Designing a minibinder against oxaloacetate decarboxylase

The target is oxaloacetate decarboxylase from Alphaproteobacteria. The binding site combines a largely nonpolar helical surface, neighboring loops that carry several charges, and a proline-rich stretch at the end of the chain shown.

Target sequence: MNWTPRRQRFRQILAGNDCIIPATVFDPLSARMVEDLGGKVGMLAGSVAAMAILGAPDKMLITASEFADMALRICRAGDLAVIADADHGYGNAMNVQRTIRDLDHAGLAAITIEDTNLPQPFGSKTTQLLKIDEAVGKMRAAISGRVDADLVILARTSAATITGRDDCIARIKAYEKTGVDGITLIGARSLEDLTALCAATDLPIMLGGIGSIAATADDLAKMGARICLRGHQPYLASLAATYGAIQQVLGQANSDDAPPVIN

Starting binder, 78 residues: MSEEEKKELAKEIIAFAEELLRRMREIGDKHGDQMALYFDDELQEFLDEQTPDNYPAAGGLAILVRFMYKRVVAANSH

The two are predicted to dock like this:
Amino acid sequence: MNWTPRRQRFRQILAGNDCIIPATVFDPLSARMVEDLGGKVGMLAGSVAAMAILGAPDKMLITASEFADMALRICRAGDLAVIADADHGYGNAMNVQRTIRDLDHAGLAAITIEDTNLPQPFGSKTTQLLKIDEAVGKMRAAISGRVDADLVILARTSAATITGRDDCIARIKAYEKTGVDGITLIGARSLEDLTALCAATDLPIMLGGIGSIAATADDLAKMGARICLRGHQPYLASLAATYGAIQQVLGQANSDDAPPVIN
Amino acid sequence: MSEEEKKELAKEIIAFAEELLRRMREIGDKHGDQMALYFDDELQEFLDEQTPDNYPAAGGLAILVRFMYKRVVAANSH
Repeated sequence: MNWTPRRQRFRQILAGNDCIIPATVFDPLSARMVEDLGGKVGMLAGSVAAMAILGAPDKMLITASEFADMALRICRAGDLAVIADADHGYGNAMNVQRTIRDLDHAGLAAITIEDTNLPQPFGSKTTQLLKIDEAVGKMRAAISGRVDADLVILARTSAATITGRDDCIARIKAYEKTGVDGITLIGARSLEDLTALCAATDLPIMLGGIGSIAATADDLAKMGARICLRGHQPYLASLAATYGAIQQVLGQANSDDAPPVIN
Repeated sequence: MSEEEKKELAKEIIAFAEELLRRMREIGDKHGDQMALYFDDELQEFLDEQTPDNYPAAGGLAILVRFMYKRVVAANSH
């Protein structure tokens, strides 16, 4: 497979002036549906992958190989540019280098690597971030693992809501020096904070976890955002439809114990 | 059903999912069930992105939350 054309199309989106909302993909057919409907970019989230593979939440239970296999099946189904959430990179910096190489071969257009300290340390009850120097090391390893230079690497951080605005800005500035192609920001406490975070870099920005902030796609584009994640509605809607269809196959009436299906 | 009626039903479904997550958190806290706390944290992220305007997704979320809640209840009963 030649992955380069879809990667170049995705880079053109990042270099453009619009902020787009990718559609969640979770299997080969959902990716083909995005293309059929004229969608430009799909999103393979770690949480959706975990639910689809395991039927369980995303607490680092899937393996890098399971994720790469899923990504390959999705990407080879058509020509869609797919962004994938590769979590913390499935290990230390050495693991990140291998993870990126494997996901490069899987045909992804973009991969995010986050600075979260995972697996969560034994006895810890709070999310922790790596020290900036270690996180920088991971981002450099991600760049060195890339085989096709057109594969996009995004440095992802949730620092804005974990360690605060000033630490998040310091991380953004440190990560942009590693050669990453963009920054992914997950969460923000206010529109004012989001504006300041986006102003910290000239790199393209991908946003997630900002549902509490009232901003249009045009507002976000003016701030430097090019991708905005808006949840996993296609996956969740497919669950409702599938559950209702199974009820019909089993000859079941609606029950008090089941949520209503909204068509 | 009108679009407004669908949005109102979606608000009820979202509220139902919120209540189950609250109960799941209580079970996790009371019994030290780390899987209940994991389910609560991860499913809360899905819930935080729901709006009544996307009412088909509300049903899917509620199904997912109910599955995990029933597993948590069964694991901590008897």

None of these binders has been made or tested, so all structures and binding effects are predictions. Each round mutates the incumbent, meaning the best design so far.

Q: What do Leu9Arg and Ile13Leu do in the binder's first helix?

A: The pair is predicted to bind far more tightly and becomes the incumbent. Both original residues touch target Ile262. Arg9 instead lies against target Ala258 and Pro259 and hydrogen-bonds to the Ala258 backbone, while Leu13 makes no lasting contact. The binder also shifts, bringing its Phe16 and Leu20 against Ile262, so the gain may have several sources.

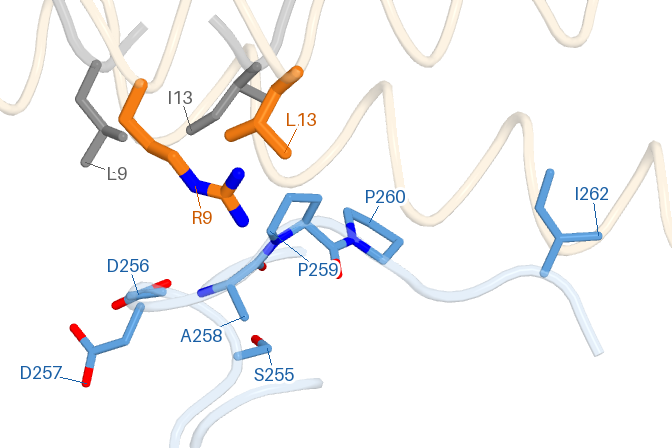
Leu9Arg and Ile13Leu near target Ala258, Pro259 and Ile262, with old side chains gray, new ones orange and target residues blue. The close-ups each come from a single predicted structure, whose polar contacts are dashed; some don't hold up in repeat predictions, and the text doesn't count them.

Q: What happens with Arg9Leu, leaving Leu13 in place?

A: Predicted binding weakens, so Arg9 stays. Leucine still touches target Ala258 and Pro259, but its side chain cannot donate a hydrogen bond. That bond plausibly explains arginine's advantage here.

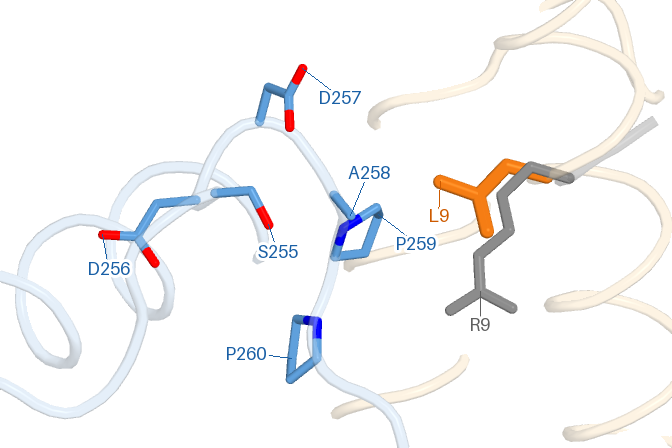
Arg9Leu beside target Ala258 and Pro259.

Q: How do Ile63Tyr and Met68Gln fare in the third helix?

A: This variant is predicted to bind more weakly and is set aside. Tyr63 keeps the contact with target Tyr243 and adds Pro259, while Gln68 keeps target Pro57 but loses Ala56. Either the bulkier ring or the more polar glutamine could be responsible.

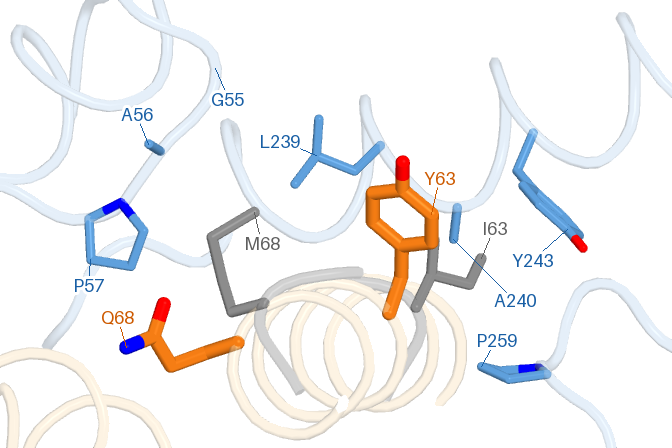
Ile63Tyr and Met68Gln with target Ala56, Pro57, Tyr243 and Pro259.

Q: What does Leu64Asp do in the same helix?

A: It is predicted to bind far more weakly, and the incumbent stands. Leu64 rests against target Met51 and Leu239, whereas the aspartate variant cannot be placed reliably. The likely cause is the cost of burying a charge among nonpolar side chains.

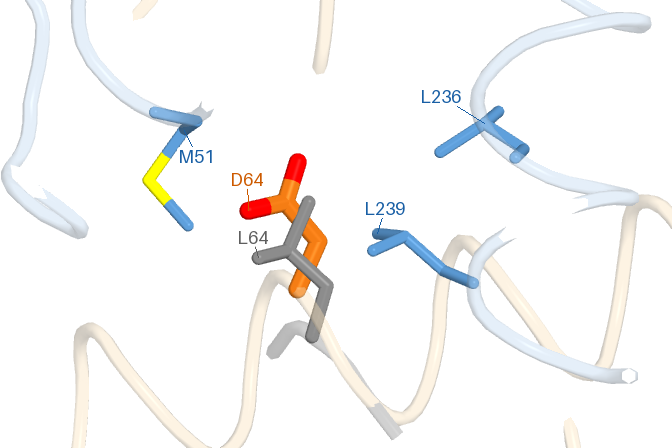
Leu64Asp near target Met51, Leu236 and Leu239.

Q: What follows from Pro56Met and Arg66Pro, also in the third helix?

A: Weaker binding is predicted, and neither is kept. Met56 touches target Ala237 just as proline does. Pro66 trades arginine's hydrogen bond to target Tyr243 and contact with Pro260 for a contact with Ile262. A mid-helix proline may also strain the backbone, though the pair leaves the cause open.

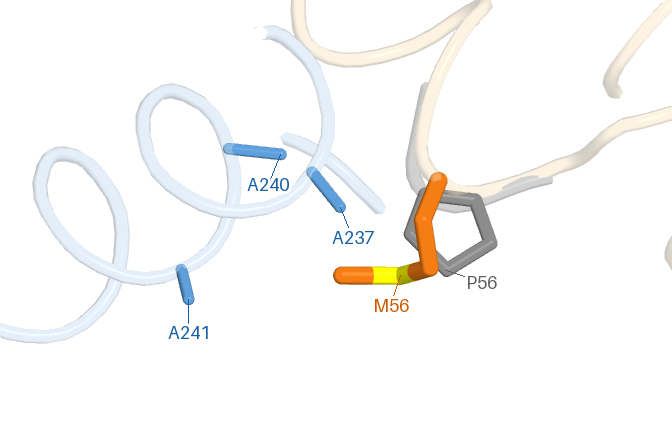
Pro56Met beside target Ala237 and Ala240.

Q: How do Leu20Asn in the first helix and Arg71Glu in the third compare with the incumbent?

A: Together they are predicted to bind far more weakly and are dropped. Asn20 loses leucine's contact with target Ile262, and Glu71 loses arginine's glancing touch on target Gly55 and Ala56. Binder Arg9 and Tyr38 also lose hydrogen bonds to the target. The missing nonpolar contact may matter, but neither mutation is tested alone.

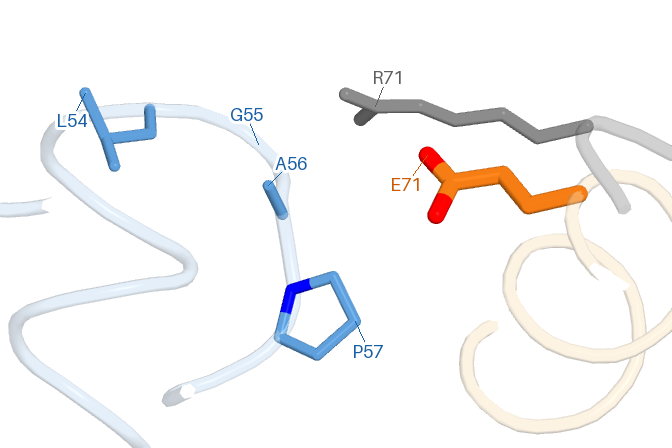
Arg71Glu near target Gly55 and Ala56.

Q: What about Leu43Val and Glu49Arg in the second helix?

A: The design is predicted to bind more weakly, leaving the incumbent in place. The shorter Val43 no longer reaches target Pro57. Arg49 stays against target Arg230 but loses the Gly231 contact and the backbone hydrogen bond to Gln233. Both the lost contacts and repulsion between the arginines may contribute.

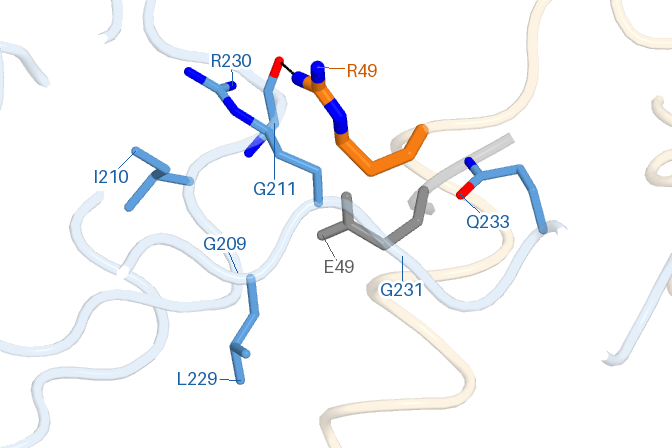
Glu49Arg with target Arg230, Gly231 and Gln233.

Q: What does Gly59Leu do in the third helix?

A: It is predicted to bind more tightly and becomes the incumbent. Glycine only grazes target Ala240, whereas leucine settles against it and reaches Asp257. Binder Ile63 now meets Ala240 too. Leucine probably fills an empty space and may steady the helix. The gain comes even though binder Arg9 and Tyr38 lose their hydrogen bonds and Phe67 leaves target Tyr243.

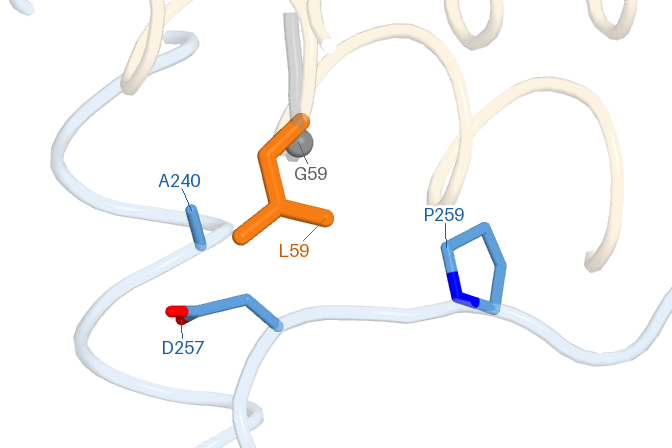
Gly59Leu near target Ala240 and Asp257.

Q: How do Pro56Val and Leu61Tyr fare in that helix?

A: The prediction is weaker binding, so both are discarded. Val56 retains the contact with target Ala237, and Tyr61 presses on target Leu236, which leucine only brushes. However, contacts elsewhere with target Gly231, Gln233 and Ala240 disappear, suggesting that the pair disturbs the surrounding fit.

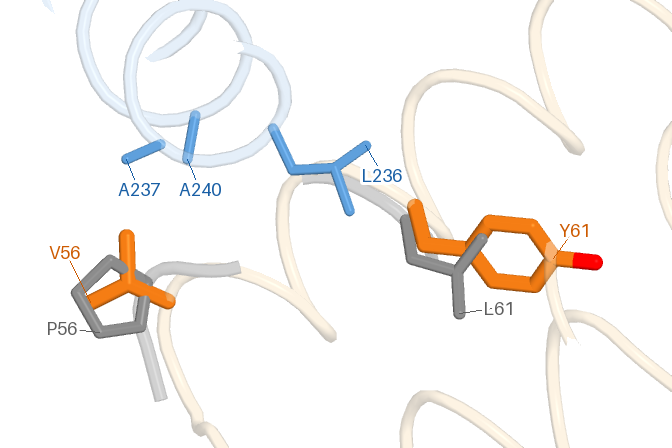
Pro56Val and Leu61Tyr beside target Leu236 and Ala237.

Q: What comes of Phe39Trp in the second helix with Phe67Met in the third?

A: This pair is predicted to bind more tightly, and both mutations join the incumbent. Phe39 touches only target Pro57, while the broader tryptophan also covers Met51, Gly55 and Ala56. Flexible Met67 reaches target Tyr243, where Phe67 has no stable contact. Binder Asp41 also gains a salt bridge to target Lys59. Fuller surface coverage is a plausible reason, but the credit cannot be divided.

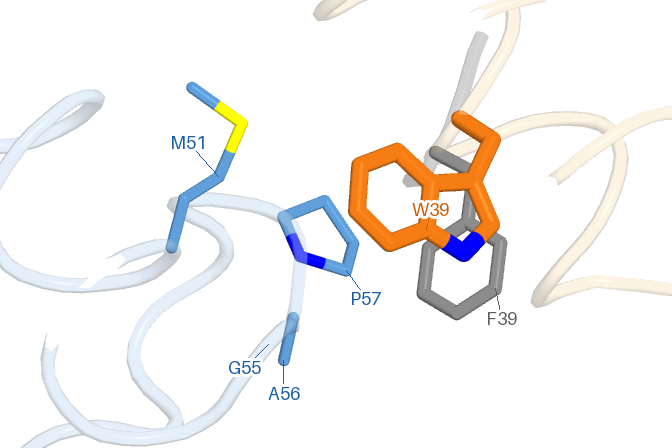
Phe39Trp with target Met51, Gly55, Ala56 and Pro57.

Q: What is the effect of Glu49His in the second helix?

A: Predicted binding is about the same, so Glu49 remains. Histidine keeps the contact with target Gly231 and the hydrogen bond to Gln233, and adds a contact with Arg230. That bond uses the binder's backbone, which may explain why a different side chain can preserve it.

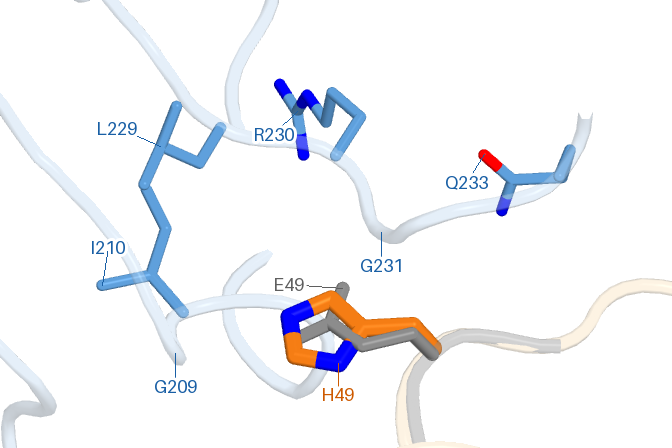
Glu49His near target Arg230, Gly231 and Gln233.

Q: What happens with Ala57Gln and Ile63Trp in the third helix?

A: They are predicted to bind more weakly and are not carried forward. Gln57 touches target Gln233 and Leu236, as alanine does. Trp63 keeps target Tyr243 and exchanges Ala240 for Gln247, Ala258 and Pro259. Binder Asn54 and Pro56 lose their contacts, perhaps because the added bulk displaces the start of the helix.

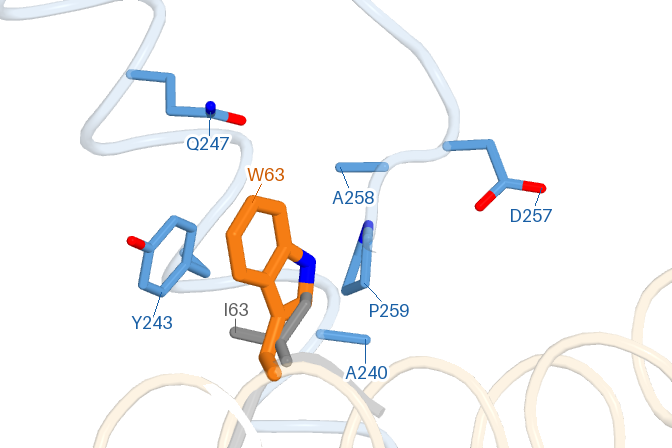
Ile63Trp with target Ala240, Tyr243, Gln247 and Pro259.

Q: How does Asp40Ala fare in the second helix?

A: Predicted binding is essentially unchanged, and the incumbent stays. Neither residue holds a contact with the target. The salt bridge from binder Asp41 to target Lys59 disappears, which suggests that it contributes little.

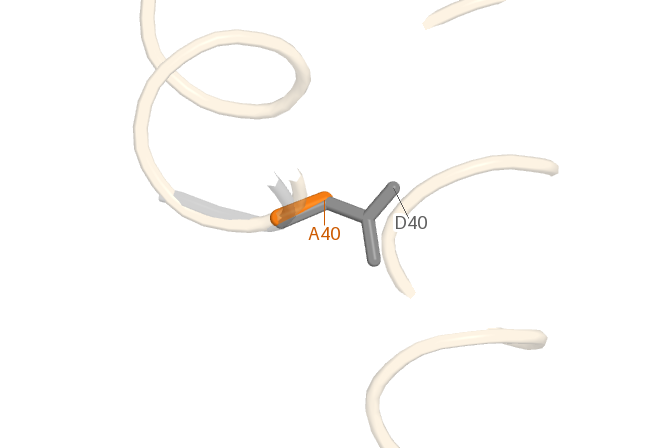
Asp40Ala, with no target residue close enough to be drawn.

Q: What does Ala57Trp do in the third helix?

A: The variant is predicted to bind far more weakly, so Ala57 stays. Tryptophan touches the same target residues, Gln233 and Leu236, while binder Glu49 loses target Gly231 and binder Asn54 loses Gln233. Crowding is a reasonable inference, although these contacts alone do not explain so large a drop.

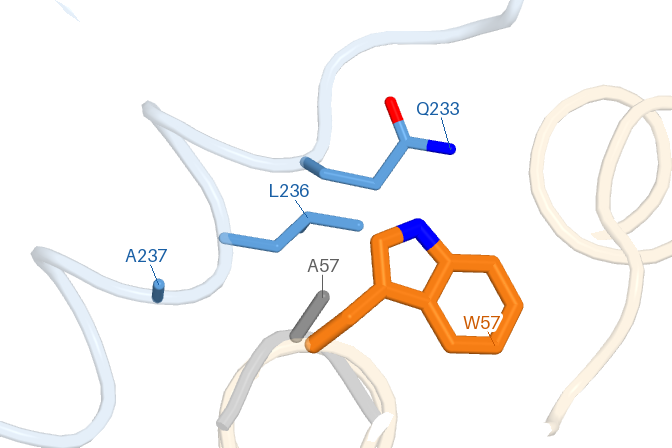
Ala57Trp beside target Gln233, Leu236 and Ala237.

Q: What about Phe16Tyr in the first helix with Glu49Asp in the second?

A: The pair is predicted to bind about as tightly as the incumbent and is not adopted. Tyr16 keeps the ring's contacts with target Pro259, Pro260 and Ile262 and adds a hydrogen bond to the Pro260 backbone. Asp49 still touches target Gly231 but loses the bond to Gln233. The changes may cancel, or each may matter little.

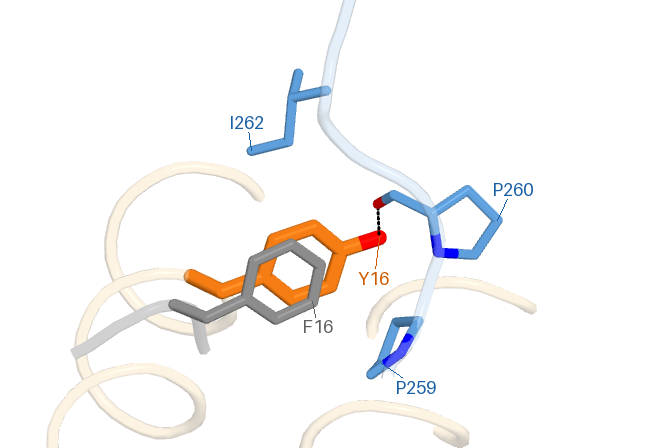
Phe16Tyr with target Pro259, Pro260 and Ile262.

The best design overall carries Leu9Arg, Ile13Leu, Phe39Trp, Gly59Leu and Phe67Met, and is predicted to bind far more tightly than the start.

Final sequence: MSEEEKKERAKELIAFAEELLRRMREIGDKHGDQMALYWDDELQEFLDEQTPDNYPAALGLAILVRMMYKRVVAANSH

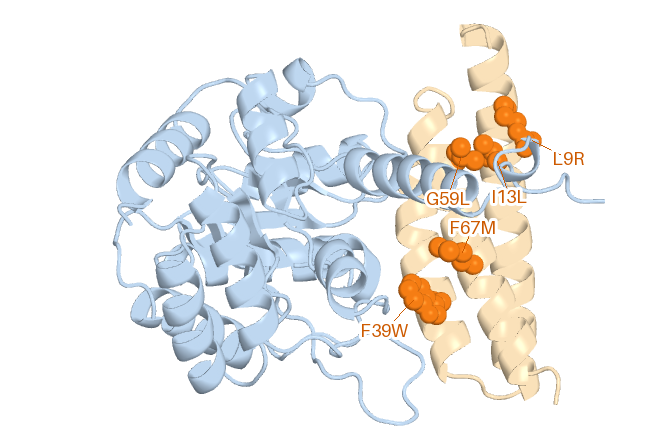
The final complex, with the target pale blue, the binder pale orange and side chains that differ from the start as orange spheres.

For this target, the predictions favor a broad, closely fitted nonpolar face. On the binder's third helix, that means leucine at 64 against target Met51 and Leu239, leucine at 59 over target Ala240, and a small alanine at 57 beside target Gln233 and Leu236. Binder Ile63 and Met67 cover target Tyr243.

Aromatic binder residues carry much of the rest. Trp39 lies on the target loop around Pro57, Phe16 meets target Pro259, Pro260 and Ile262, and Phe46, which is never varied, touches target Ser47, Met51, His232 and Leu236. Arginine is favored over leucine at binder position 9 where they are compared, though its contacts do not persist in the final design. Binder position 40 tolerates alanine, and 49 tolerates histidine.

The predictions argue most clearly against aspartate at binder position 64 and tryptophan at 57. Paired mutations give less certain warnings against large rings at 61 or 63, proline at 66, arginine at 49, glutamate at 71, polar replacements at 20 or 68, shortening Leu43 and replacing Pro56. Added bulk appears to help only where the target leaves room for it.